The starting design is a nanobody of 117 residues, modelled with all three complementarity-determining regions (CDRs) and part of its framework against the strands and adjoining loops of a tissue inhibitor of metalloproteinase from Sphingobacterium.

Target, possibly one domain of the protein: MKLSITILLLTFNIFNNSKSFGQCEDLSFLNTLFIGSVEDIDGKLTNKNYVFQKEMVTGIDWRNNSSGKSISVLFNSNNKVERVQYRLLYDLDCYDNLRTQMLNTGFQKEFEVLGEYDTFYFFYRGKNKGVVLSKWNFEGSNMYQFNLCSIGQYELELTKRKK

Starting nanobody: QVQLQESGGGLVEAGGSLRLSCLGSGLYSDIFNMGWFRQAPGKEREFVASIYFDGDITNYADSVKGRFTISRDNAKNTVYLQMSSLKPEDTAVYYCAGLTVREDIVWGQGTQVTVSS

Numbering is sequential along each chain. CDR1 and CDR2 meet the target around Arg87 and Trp136, CDR3 stretches from the target's Leu74 to its helical Lys160 and Arg161, and framework Phe37 rests against the target's Tyr117. All structures and effects on binding described here are computational predictions, and none has been measured. Each mutant carries substitutions in the nanobody and is compared with the template, the best design up to that point.

The mutant combining Leu99Asn and Ile105Phe ranks far lower than the starting design. In CDR3, Leu99 lies against the target's Trp136, and Ile105 against its Glu116 and Tyr117. Asparagine puts a polar amide beside an aromatic ring, while phenylalanine needs more room than isoleucine. Either could disturb the fit, and the mutant has no reliable modelled position on the target.

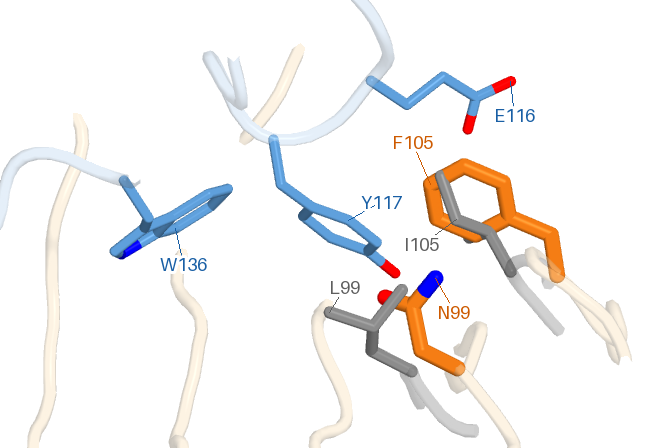
Leu99Asn and Ile105Phe near target Glu116, Tyr117 and Trp136, with old side chains gray, new ones orange and target residues blue. Dashes in these pictures mark polar contacts in a single prediction; the text goes by what most predictions agree on, which may be fewer bonds.

Phe32Leu with Asp104Lys is predicted to be very damaging. Phe32 of CDR1 touches the target's Arg87 and Trp136, partners well suited to an aromatic ring, which leucine lacks. Asp104 of CDR3 forms a salt bridge with the target's Lys160, so lysine would turn attraction into repulsion. Both explanations are inferences, since the complex cannot be modelled with confidence.

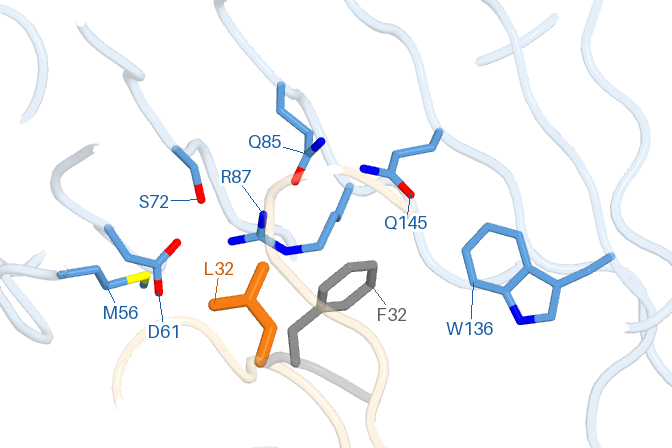
Phe32Leu with target Arg87, Trp136 and their neighbours.

Tyr52Asn and Glu103Asp together underperform badly in silico. Tyr52 of CDR2 covers a hydrophobic patch made of the target's Leu89, Trp136 and Met143, probably too broad for asparagine. Glu103 of CDR3 touches the target's Tyr121 and hydrogen-bonds to its Ser134 and, through backbone, Arg161. Aspartate keeps the charge with less reach. No dependable arrangement emerges to show which change matters more.

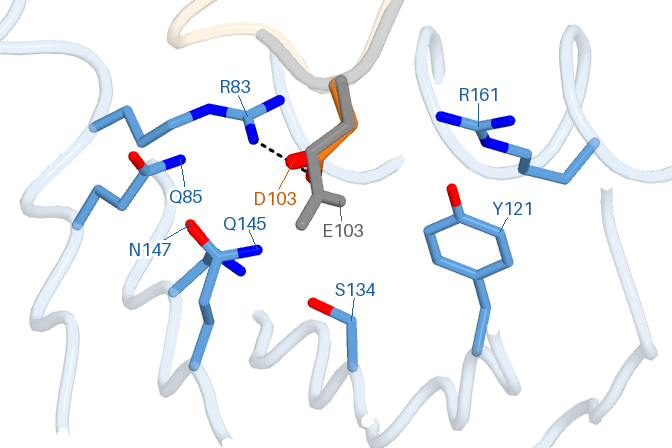
Glu103Asp among target residues including Tyr121, Ser134 and Arg161.

Pairing Tyr52Glu with Val101Ile is expected to hurt greatly, and leaves the docking uncertain. Glutamate brings a charge to the hydrophobic patch under Tyr52. Val101 of CDR3 nestles against the target's Met56 and Leu74 and makes a backbone hydrogen bond to its Gln85. Isoleucine is only one carbon larger, but the pairing conceals whether it would be accepted alone.

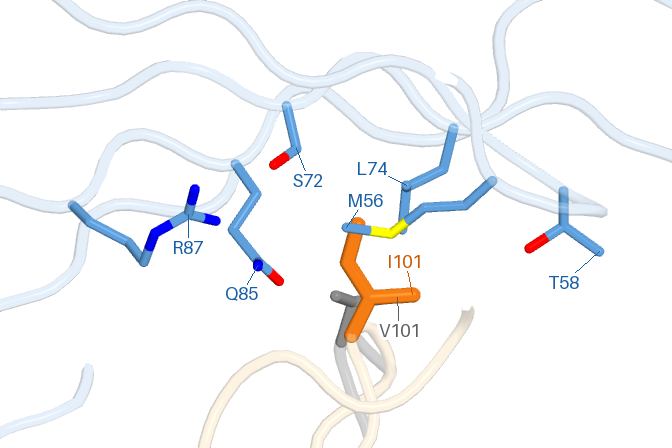
Val101Ile beside target Met56, Leu74 and Gln85.

With Tyr52Val and Leu99Trp, the design comes out far behind in the prediction. Both of the nanobody's original residues touch the target's Trp136. The replacements remain hydrophobic, but one shrinks and the other grows considerably, and no convincing complex results. Shape appears to matter here as well as hydrophobicity.

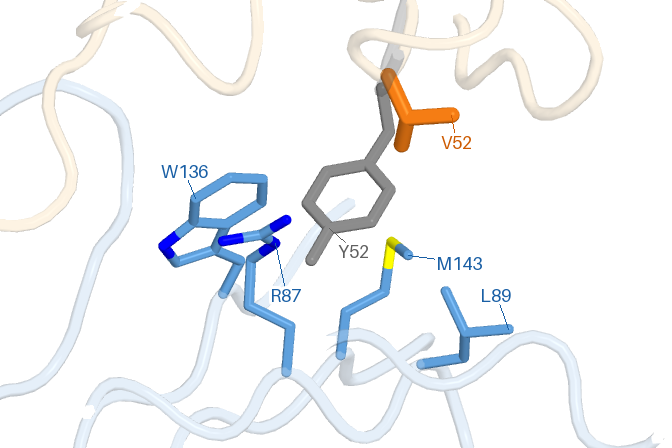
Tyr52Val laid onto the template's pose, near target Arg87, Leu89, Trp136 and Met143.

Ser29Val plus Gly55Gln ranks far below the template. Ser29 of CDR1 makes a backbone hydrogen bond with the target's Lys54, and Gly55 of CDR2 only grazes the target's Arg63. These contacts do not explain why the predicted fit becomes unreliable, although branched valine or the loss of a flexible glycine might alter a loop.

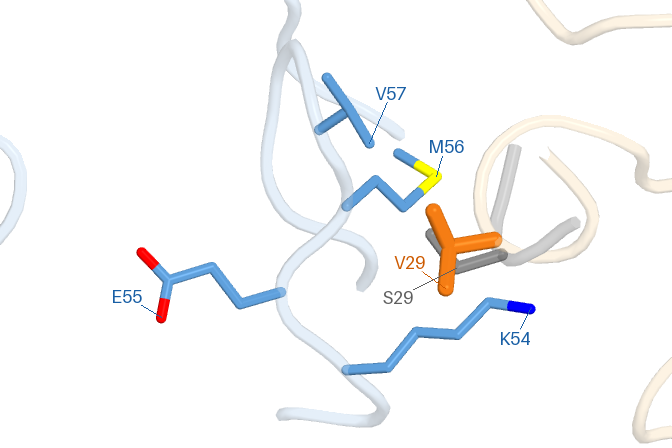
Ser29Val alongside target Lys54, Glu55, Met56 and Val57.

Asp30Glu with Glu103Asn is predicted to be advantageous. In CDR1, Asp30 hydrogen-bonds to the backbone of the target's Val57, whereas the longer Glu30 lies against the target's Met56 and bonds to its Thr58. Asn103 keeps the contacts with the target's Tyr121 and Arg161, and trades the Ser134 bond for hydrogen bonds to Gln85 and Glu157. A neutral amide can donate hydrogen bonds, which plausibly suits that acidic neighbour better than a carboxylate does. The nanobody's Arg102 also gains a bond to the target's Thr58. The credit cannot be divided, and both substitutions enter the template.

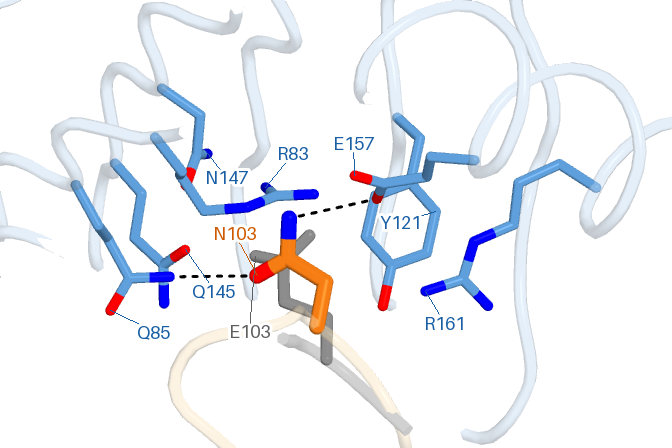
Glu103Asn with target Gln85, Tyr121, Glu157 and Arg161.

Val101Thr and Asp104Ser underperform this new template by a wide margin. Threonine has nearly the shape of valine but brings a hydroxyl to the target's nonpolar Met56 and Leu74. Serine cannot keep the salt bridge to the target's Lys160. Either loss might explain why the nanobody no longer finds a well-defined position.

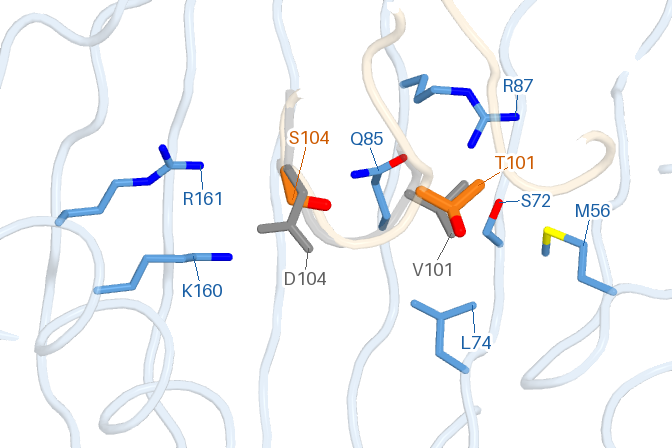
Val101Thr and Asp104Ser laid onto the template's pose, near target Met56, Leu74 and Lys160.

The combination of Asn33Asp and Asn103Gly is expected to hurt severely. Asn33 of CDR1 sits against the target's Trp136, where a negative charge may be poorly accommodated. Glycine at 103 removes the side chain that reaches the target's Gln85, Tyr121 and Glu157, and may loosen CDR3. The modelled complex is too uncertain to reveal new contacts.

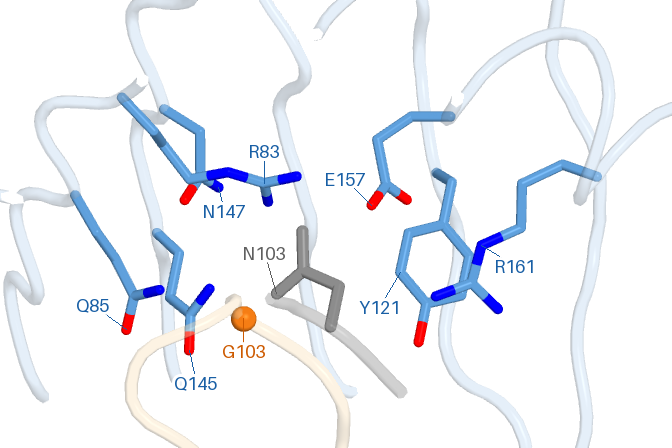
Asn103Gly amid target residues including Gln85, Tyr121 and Glu157.

Ser50Ala with Tyr52Lys ranks much lower, with no trustworthy placement. Ser50 of CDR2 merely brushes the target's Phe138, while Tyr52 in this template lies against the target's Arg87, Leu89 and Met143. Lysine gives up the ring and brings positive charge near the arginine, making it the likelier, though unproven, cause.

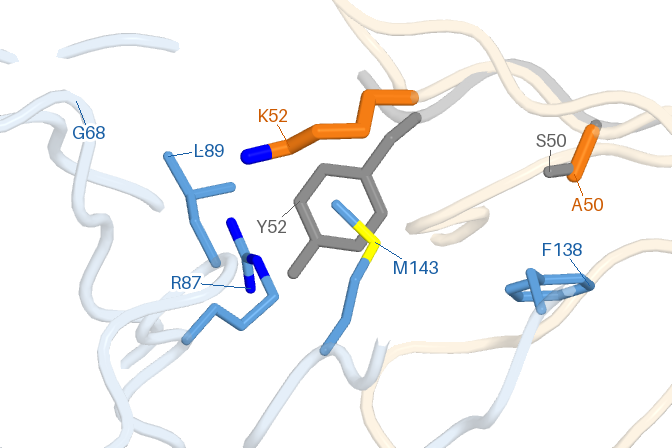
Ser50Ala and Tyr52Lys laid onto the template's pose, near target Arg87, Leu89, Phe138 and Met143.

Phe32Tyr together with Tyr52Arg falls far behind in the prediction and yields no settled complex. Both original rings contact the target's Arg87. Tyrosine at 32 adds a hydroxyl that needs space and a partner, while arginine at 52 introduces a like charge. Every replacement of Tyr52 so far has lost the aromatic ring and fared badly, though always alongside another substitution.

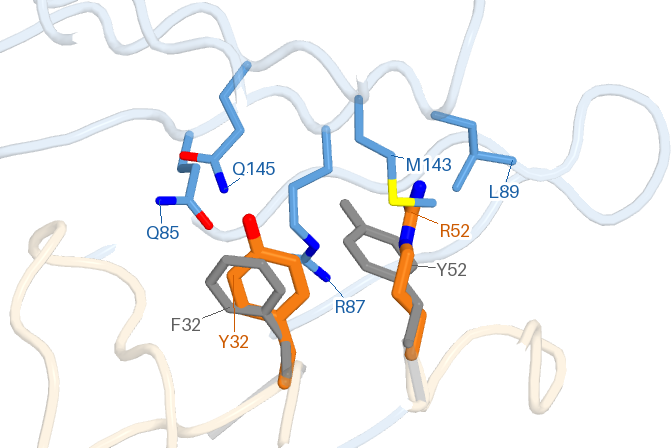
Phe32Tyr and Tyr52Arg laid onto the template's pose, near target Arg87, Leu89 and Met143.

The mutant bearing Asn33Leu and Arg102Tyr outperforms the template in silico. Where Asn33 touches only the target's Trp136, Leu33 contacts Tyr117, Trp136 and Phe138, an aromatic cluster suited to a nonpolar side chain. In CDR3, Arg102 forms a salt bridge with the target's Glu82 but also lies close to its positively charged Arg83. Tyr102 removes that likely repulsion, hydrogen-bonds to Glu82, keeps the Leu74 contact and spreads against the target's Thr58, Arg83 and Gln153.

Elsewhere, the nanobody's Phe47 shifts from the target's Phe138 to Tyr117, which Ser50 now also touches. Its Ile57 leaves the target's Leu89, and its Trp107 loses a hydrogen bond to the target's Glu116. Either substitution could drive the net gain, and both are carried forward.

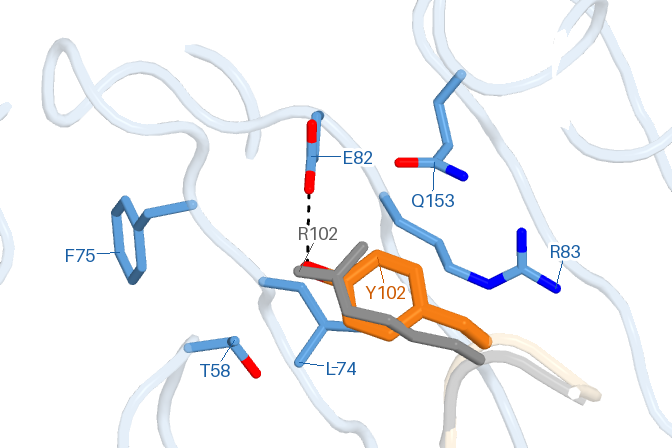
Arg102Tyr with target Thr58, Leu74, Glu82, Arg83 and Gln153.

Ser50Arg plus Gly98Asn is predicted to be strongly damaging. Ser50 rests against the target's Tyr117, and Gly98 of CDR3 lightly touches the same ring. In the mutant, Arg50 meets the target's Phe138 instead, and Asn98 makes no lasting contact. The nanobody's Phe47 and Ala97 also lose their packing with Tyr117, suggesting that larger side chains disturb the seat of this target residue.

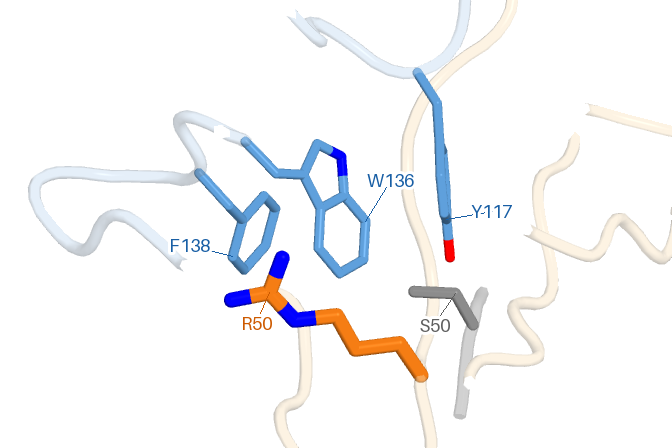
Ser50Arg near target Tyr117, Trp136 and Phe138.

Glu30Asn with Asp54Glu comes out well behind in the prediction, by a large margin. The shorter Asn30 only skims the target's Met56 and Val57, giving up the hydrogen bond to Thr58. In CDR2, Glu54 keeps Asp54's bond to the target's Ser70 and salt bridge with Arg87, remains near the like-charged Asp61, and adds contact with Arg63. The nanobody's Tyr102 gains a bond to Thr58, but its Lys65 loses a salt bridge with the target's Glu139, and its Ala97 and Leu99 lose packing with the target's Tyr117. The local loss is clearer at position 30, although the longer Glu54 could also shift the nanobody.

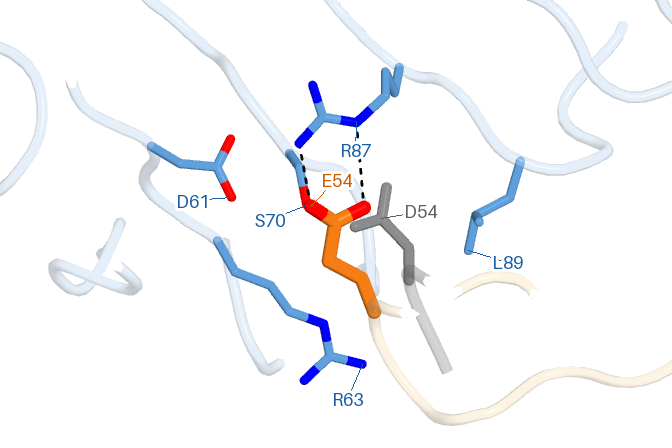
Asp54Glu with target Asp61, Arg63, Ser70 and Arg87.

Val101Gln and Asp104Thr rank far lower than the template, and the binding mode becomes doubtful. Val101 here fits against the target's Met56, Leu74 and Gln85, with backbone hydrogen bonds to Arg83 and Gln85. Glutamine is longer and more polar, while threonine at 104, like lysine and serine before it, forfeits the salt bridge to the target's Lys160.

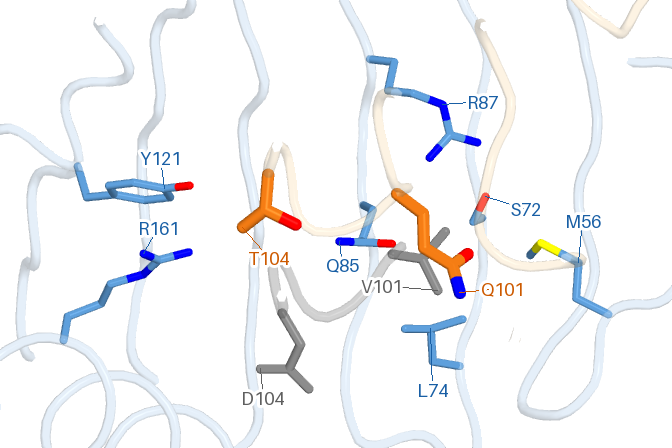
Val101Gln and Asp104Thr with target residues including Met56, Leu74, Gln85 and Arg161.

The best design overall carries Asp30Glu, Asn33Leu, Arg102Tyr and Glu103Asn. It ranks far higher than the starting nanobody, and its interface is predicted with confidence.

Final nanobody: QVQLQESGGGLVEAGGSLRLSCLGSGLYSEIFLMGWFRQAPGKEREFVASIYFDGDITNYADSVKGRFTISRDNAKNTVYLQMSSLKPEDTAVYYCAGLTVYNDIVWGQGTQVTVSS

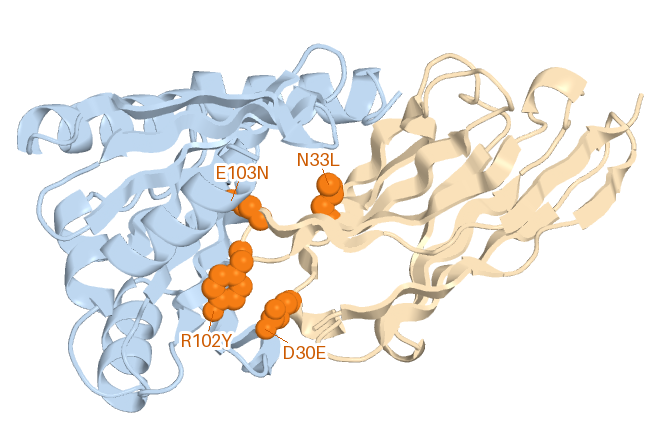
The final complex, with the target pale blue, the nanobody pale orange and the side chains that differ from the start as orange spheres.

Since all substitutions come in pairs, the preferences at single positions remain inferences. The predictions favor a nonpolar centre, with the nanobody's Leu33 and Leu99 against the target's Tyr117 and Trp136, aromatic rings at 32 and 52 over the region of Arg87, Leu89 and Met143, and compact Val101 against Met56 and Leu74. Small residues at 50 and 98 appear to leave room for the target's Tyr117. Around this centre, they favor Glu30 reaching the target's Thr58, neutral Tyr102 beside its Glu82 and Arg83, Asn103 by its Tyr121, and aspartates at 54 and 104 facing its Arg87 and Lys160. They argue against charged or strongly polar groups at the nonpolar contacts, losing the ring at 52 or the negative charge at 104, and added bulk around the target's Tyr117 and Trp136.